Researcher: The target is the biotin carboxyl carrier protein of acetyl-CoA carboxylase from Eubacterium: MGIDDIKNLIREVSQADIDTFEYEENNTRVYISKNSGGNNVSENISTEKNITKTDIADINMDNKEENINEKEIISPLVGTVYLAPGENEEPFVSVGDKIEKGQIVAIVEAMKLMNEIEADCSGTLKKICVKNGEAVEYAQSLFIIEE

The starting nanobody, numbered sequentially like the target, is: EVQLQASGGGLVQAGGSLRLSCAASGRTSYIQAMAWFRQAPGKEREFVTAIGWSGGSTSYTDSVKGRFTISRDNAKNTVYLEMNSLKPEDTAVYYCATRGVGGLGQVESPERIKYWGQGTQVTVSS

Folding the sequences together gives this model.
Amino acid sequence: MGIDDIKNLIREVSQADIDTFEYEENNTRVYISKNSGGNNVSENISTEKNITKTDIADINMDNKEENINEKEIISPLVGTVYLAPGENEEPFVSVGDKIEKGQIVAIVEAMKLMNEIEADCSGTLKKICVKNGEAVEYAQSLFIIEE
Amino acid sequence: EVQLQASGGGLVQAGGSLRLSCAASGRTSYIQAMAWFRQAPGKEREFVTAIGWSGGSTSYTDSVKGRFTISRDNAKNTVYLEMNSLKPEDTAVYYCATRGVGGLGQVESPERIKYWGQGTQVTVSS
């Protein structure tokens, strides 16, 4: 991979509506991260046909944003996630809620044992990444918190 | 189901003090925050203060900061409100409240509250 190929890749990534690009080939890895600061959330507002496949499918399996005020709350174990303490009860949290570190945000059931999931950071709940009753894996993202 | 029992209200002269308590019973295992609201005659119910179980964080409306102190006793599932330097403007029915789930940030809005106590009257004479 020559310097001109790298320059073209940087230009294409810079023009694309993505914040992280990662590619690996033959022990060569290219990782490009753009600072996605600001409140420009055009993908969520314009959910019609303008979302391109290059934004989602080919580039980013792991949507971590270390230089942005977003943190993930992950499942510490394999099991079934529940977003409320019971079927007819209010959810622990909803998008837009202010979350405090140590607050219970979900339950993960494993082997008939209920494991309370506590937020490990404080902030505003931006996204719920799972559905109630969904099977989850170790380190799977459950929530996105904006600090 | 959560049941809340508020008590400790009464008549006091301006500058006086009162201590309210709110005992929670029923399904209390997921309560992570409790709040006090008040409703003066002819006014809407307004947030006064709240306390969270995680870390003991507190929140106060501006008009009571430095005068009111919220505290809790987890062993008794009871929250206390120490009201000092009372003013006639503090006259209201005081309600304890909880959502049943959720933390401090979820109990500051009355529309998010699921469980209300009956209220206890606080009257501050001038």

Modeller: All structures and binding changes here are computed predictions, unconfirmed by measurement.

Researcher: How do the binder mutations Y30R, S54N, S57E and L104I together alter the interaction?

Modeller: The predicted interaction is diminished, so the starting design remains the running best. Originally, Tyr30 in CDR1 rests against the target's Pro85, Phe92, Ile107 and Glu116. In CDR2, Ser54 hydrogen-bonds to the target's Lys101 backbone and Ser57 grazes its Glu100, which Leu104 in CDR3 also contacts. The variant has no reliable pose. Arginine may suit Tyr30's largely hydrophobic patch poorly, but no mutation is isolated.

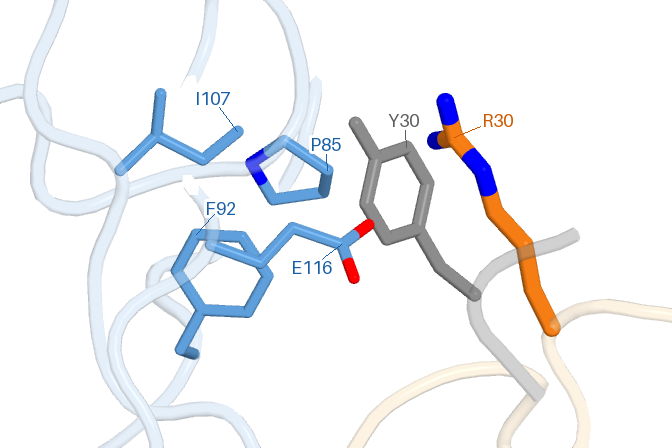
Y30R is shown with the old side chain gray, the new one orange, and target residues Pro85, Phe92, Ile107 and Glu116 blue. The close-ups each come from a single predicted structure, whose polar contacts are dashed; the text follows the consensus of the predictions, so the two can differ.

Researcher: What is the expected affinity change for S29R?

Modeller: An increase, making this the running best. Ser29 in CDR1 has no lasting target contact, whereas arginine forms a salt bridge with the target's Glu116. Its length and positive charge probably put an idle position to use.

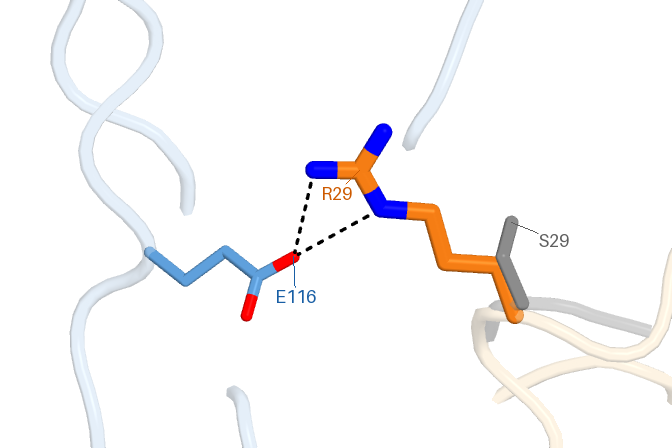
S29R is shown with target Glu116.

Researcher: Is binding better after G56D, G105N, Q106S and E111S?

Modeller: No, it is predicted to be worse, and none is kept. In CDR3, Gln106 contacts the target's Asp97 and hydrogen-bonds to its Gln103 and Lys98 backbone; serine loses all this. Asn105 gains hydrogen bonds to the target's Gly96 and Lys98 backbone, Asp56 only brushes its Glu100, and position 111 stays unengaged. The pose also shifts, costing Tyr30 some packing. The losses apparently outweigh the gains.

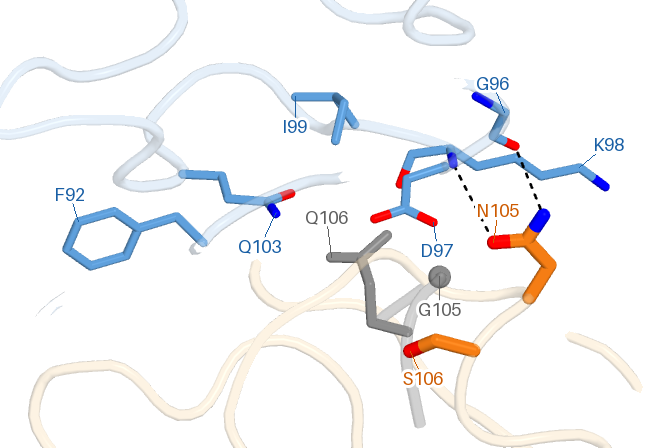
Q106S and G105N are shown with target Gly96, Asp97, Lys98 and Gln103.

Researcher: What happens to affinity when G56E is introduced alone?

Modeller: Predicted affinity falls sharply, so Gly56 stays. This CDR2 glycine has no steady target contact, and the variant cannot be placed confidently, so contacts don't explain the drop. The loop may need glycine's flexibility in this particular design.

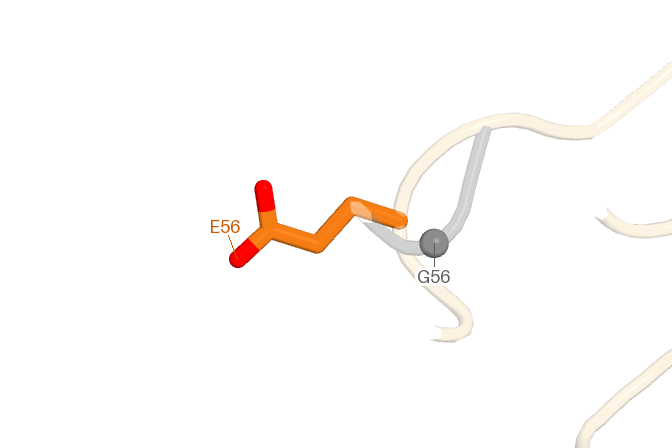
G56E is shown overlaid on the earlier pose, with no target residue close enough to draw.

Researcher: Any binding penalty from V101E with G102Q?

Modeller: Yes, a large predicted penalty, and both are dropped. Val101 in CDR3 nestles against the target's Pro85, Glu90 and Phe92, while the binder's Gly102 skims the target's Phe92 and Gln103. No dependable pose emerges. Glutamate beside hydrophobic rings and another acid is a plausible cause, though glutamine may contribute.

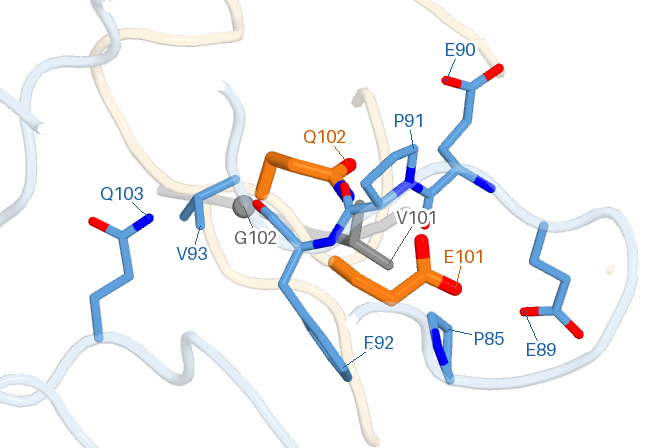
V101E and G102Q are overlaid on the earlier pose, with target Pro85, Glu90, Phe92 and Gln103.

Researcher: If Y30W, G52M, S54T and L104S were the only differences from the running best, would binding remain the same?

Modeller: No, it is expected to decrease greatly, and the running best stands. Beforehand, Tyr30 fills its hydrophobic patch, Ser54 hydrogen-bonds to the target's Gly102 backbone, and Gly52 and Leu104 lie by its Glu100. The new pose is uncertain. Tryptophan or methionine might crowd the interface, but their effects cannot be separated from the others.

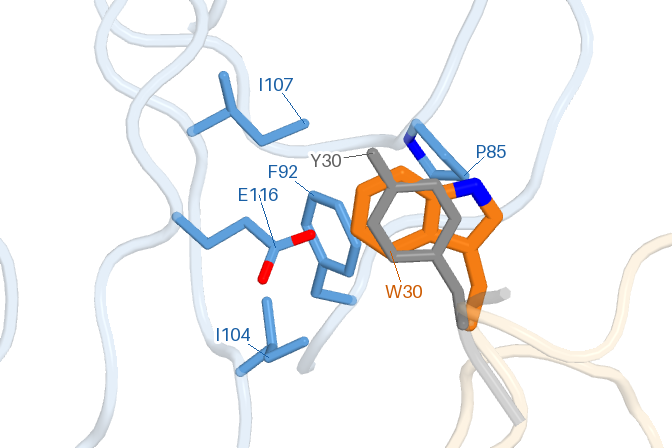
Y30W is shown with target Pro85, Phe92, Ile104, Ile107 and Glu116.

Researcher: How does G103Y alter the interaction?

Modeller: The modelled interaction is greatly diminished, so glycine stays. The binder's Gly103, in CDR3, makes only glancing contact with the target's Gln103, and tyrosine yields no trustworthy pose. There may be no room for a ring, or the loop may need a backbone shape that glycine allows.

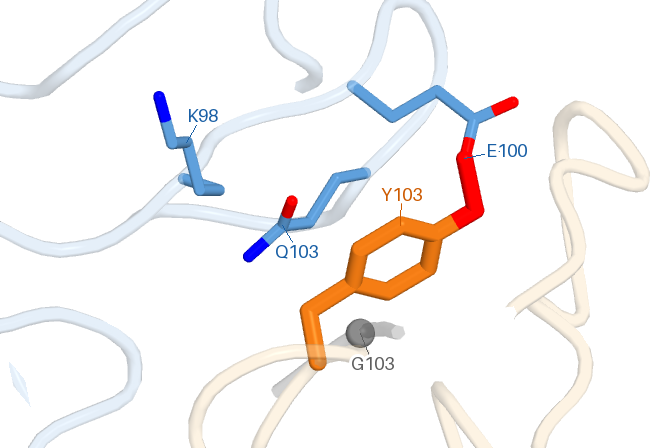
G103Y is shown with target Lys98, Glu100 and Gln103.

Researcher: What affinity change is expected for R29I, Y30H, G52N and S57H together?

Modeller: A large decrease, and none carries forward. Isoleucine cannot reproduce Arg29's salt bridge, and histidine offers a smaller, more polar ring than Tyr30. Near the target's Glu100, the mutations replace both Gly52 and the hydrogen-bonding Ser57. Without a credible pose, any of these could be responsible.

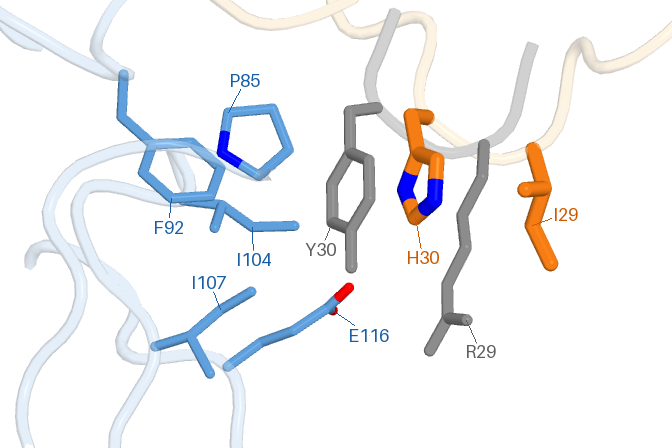
Y30H and R29I are shown with target Pro85, Phe92, Ile104, Ile107 and Glu116.

Researcher: Is binding better after L104I and Q106S?

Modeller: No, the prediction is worse, so neither is kept. The binder's Ile104 only grazes the target's Glu100, where leucine sits snugly. Ser106 again gives up glutamine's contacts with the target's Asp97, Lys98 and Gln103, probably because it is too short. A new hydrogen bond from Ser57's backbone to the target's Glu100 apparently fails to compensate.

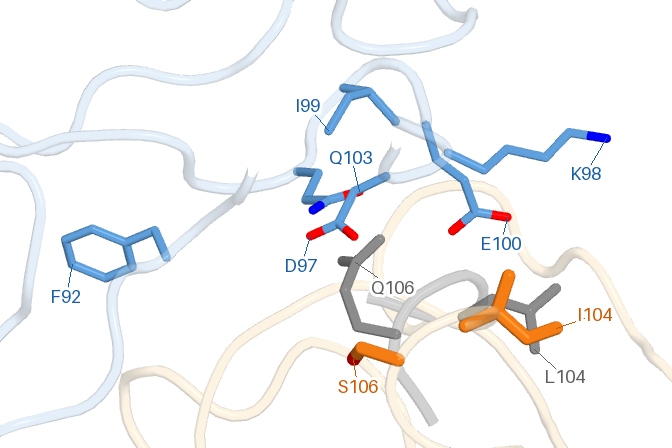
Q106S and L104I are shown with target Asp97, Lys98, Glu100 and Gln103.

Researcher: What happens to affinity with W53K, G102R, L104I and G105N?

Modeller: Predicted affinity rises, and all four join the running best. Where glycine makes only light contact, Arg102 forms salt bridges with the target's Glu90 and Asp97. Asn105 lies against the target's Asp97 and Lys98 and hydrogen-bonds to its Gly96 and Lys98 backbone. The binder's Ile104 moves from the target's Glu100 to Lys98, and Lys53, replacing an unengaged CDR2 tryptophan, bonds to that Glu100 through its backbone.

The pose shifts: Tyr30 gains a hydrogen bond to the target's Glu116, while the binder's Gln32 loses its hold on the target's Ile104. Arginine between acids is an attractive explanation, but the credit belongs to the set.

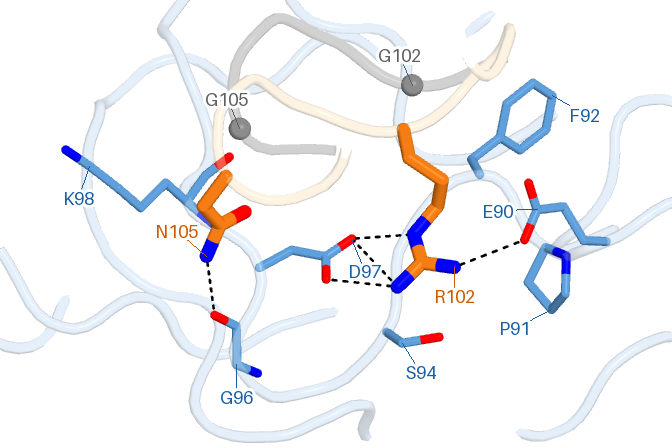
G102R and G105N are shown with target Glu90, Gly96, Asp97 and Lys98.

Researcher: Any binding penalty from S54T with G56E?

Modeller: None; a bonus is predicted, and this becomes the running best. Thr54 keeps serine's hydrogen bonds to the target's Glu100 and adds packing on its Gly102, plausibly through the extra methyl group. Glu56, like glycine, only brushes that Glu100. Gln32 regains the target's Ile104, which Lys53 now also contacts, although Asn105 loses its bond to the target's Gly96. G56E alone is very unfavorable in the earlier design, so its effect seems to depend on its surroundings.

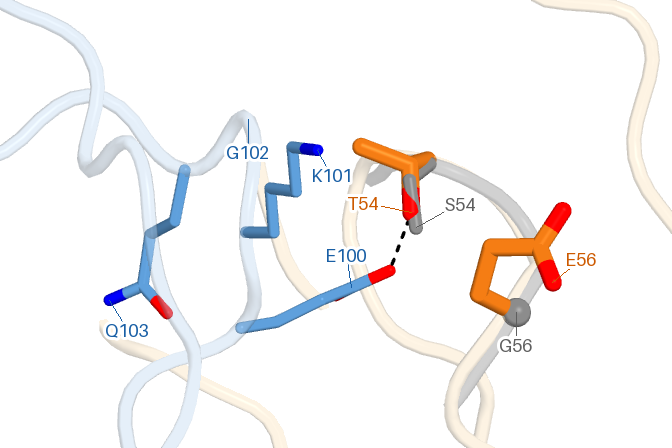
S54T and G56E are shown in superimposed designs, with target Glu100, Lys101, Gly102 and Gln103.

Researcher: If V101R were the only difference from the running best, would binding remain the same?

Modeller: No, it is predicted to decrease sharply, so valine stays. Its packing on the target's Pro85, Glu90 and Phe92 gives way to an unresolved pose. Despite the nearby acid, arginine fares as badly as the design containing Glu101, suggesting that this spot prefers a compact hydrophobic side chain to either charge.

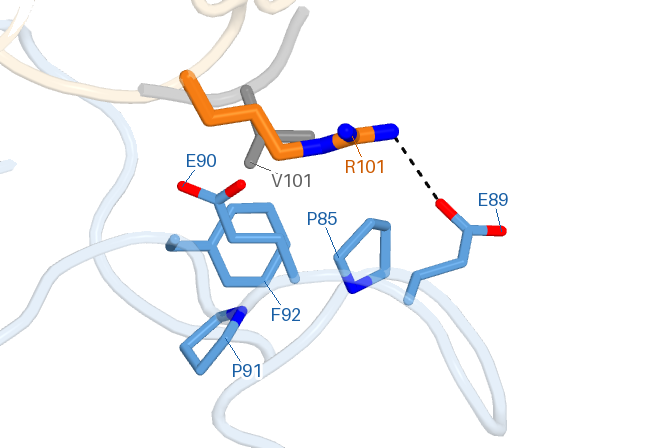
V101R is shown with target Pro85, Glu89, Glu90 and Phe92.

Researcher: How do Y30D and N105R alter the interaction?

Modeller: The computed interaction is much diminished, and both are discarded. Aspartate removes Tyr30's ring and could repel the target's Glu116, while arginine may be too long for Asn105's place against the target's Asp97 and Lys98. No convincing pose is available to test either idea.

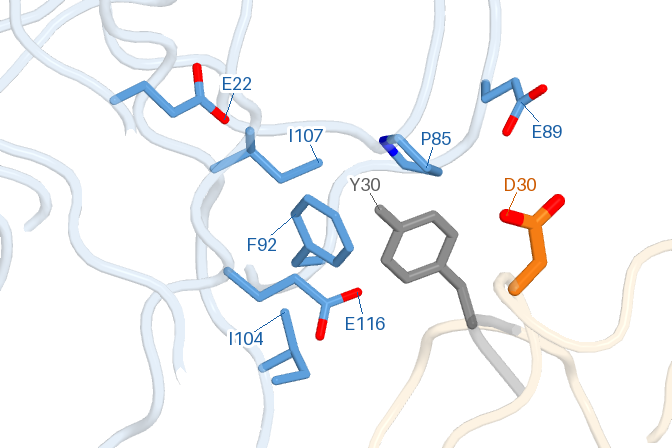
Y30D is shown with target Pro85, Phe92, Ile104 and Glu116.

Researcher: What is the expected affinity change for Y30N alone?

Modeller: A large decrease, so tyrosine stays. Tyr30 covers the target's Pro85, Phe92, Ile104 and Glu116 and hydrogen-bonds to that glutamate. Asparagine merely skims the target's Pro85 and Glu89, and Val101 also loses contact with its Glu90. This isolates position 30, where a small polar side chain seems unable to fill the patch.

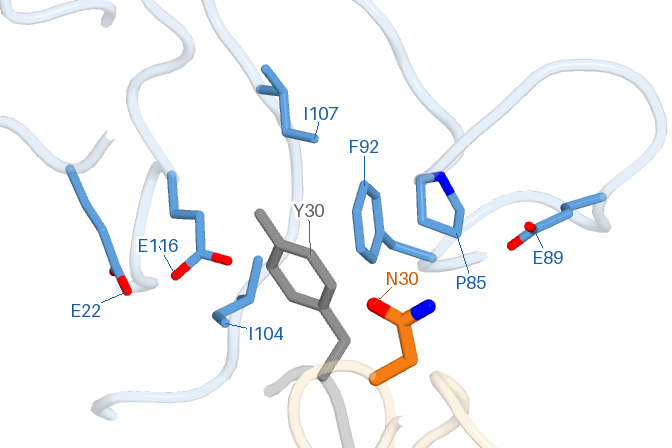
Y30N is shown with target Pro85, Glu89, Phe92, Ile104 and Glu116.

Researcher: Is binding better after N105E?

Modeller: No, it is predicted to be far worse, and Asn105 stays. Glutamate still touches the target's Lys98 but leaves its Asp97, and Tyr30 loses its hydrogen bond to the target's Glu116. Repulsion from Asp97 is a likely reason.

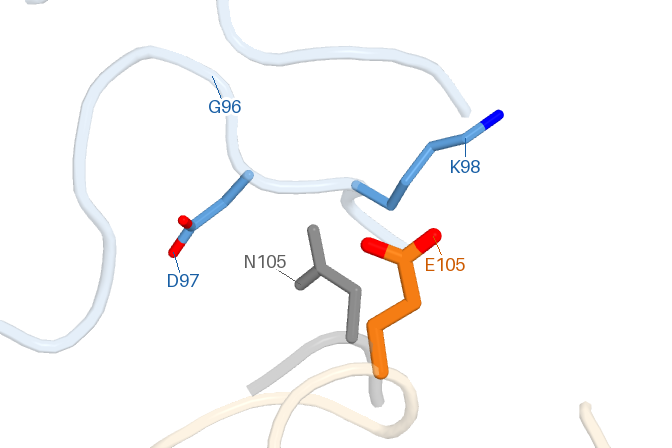
N105E is shown with target Gly96, Asp97 and Lys98.

Researcher: What happens to affinity with R29L, Y30F, R102F and N105D?

Modeller: Predicted affinity falls steeply, and the running best is unchanged. The mutations remove both arginines' salt-bridging groups and Tyr30's hydroxyl, and put an acid where Asn105 meets the target's Asp97. Lost charge complementarity is plausible, but the pose is unreliable and no mutation is isolated.

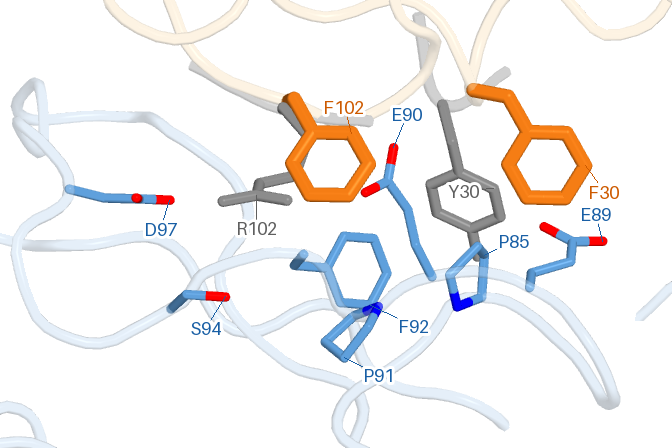
Y30F and R102F are overlaid on the earlier pose, with target Pro85, Glu90, Phe92 and Asp97.

Researcher: Which design is best overall?

Modeller: The one carrying S29R, W53K, S54T, G56E, G102R, L104I and G105N. It is predicted to bind far better than the start, with moderate confidence in its interface.

Its sequence is: EVQLQASGGGLVQAGGSLRLSCAASGRTRYIQAMAWFRQAPGKEREFVTAIGKTGESTSYTDSVKGRFTISRDNAKNTVYLEMNSLKPEDTAVYYCATRGVRGINQVESPERIKYWGQGTQVTVSS

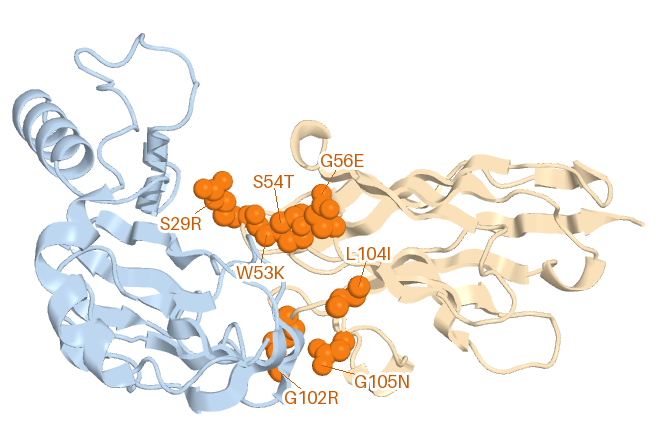
The final complex shows the target in pale blue, the binder in pale orange and the mutated side chains as orange spheres.

Researcher: What does this target want from a binder?

Modeller: The predictions favor hydrophobic packing surrounded by positive charge. The binder's Tyr30 and compact Val101 cover the target's Pro85 and Phe92, with the tyrosine hydroxyl suited to bonding its Glu116. Around them, Arg27 pairs with the target's Glu89, Arg29 with Glu116, Arg99 with Glu90, and Arg102 with Glu90 and Asp97.

Neutral polar side chains suit the remaining contacts: Gln32 at the target's Ile104, Thr54 and Ser57 at its Glu100, and Asn105 and Gln106 by its Asp97.

The predictions argue against replacing Tyr30, putting a charge at binder position 101, a bulky ring at 103 or an acid at 105, and, less certainly, shortening Gln106. Mutations such as G56E need judging in the design that will carry them.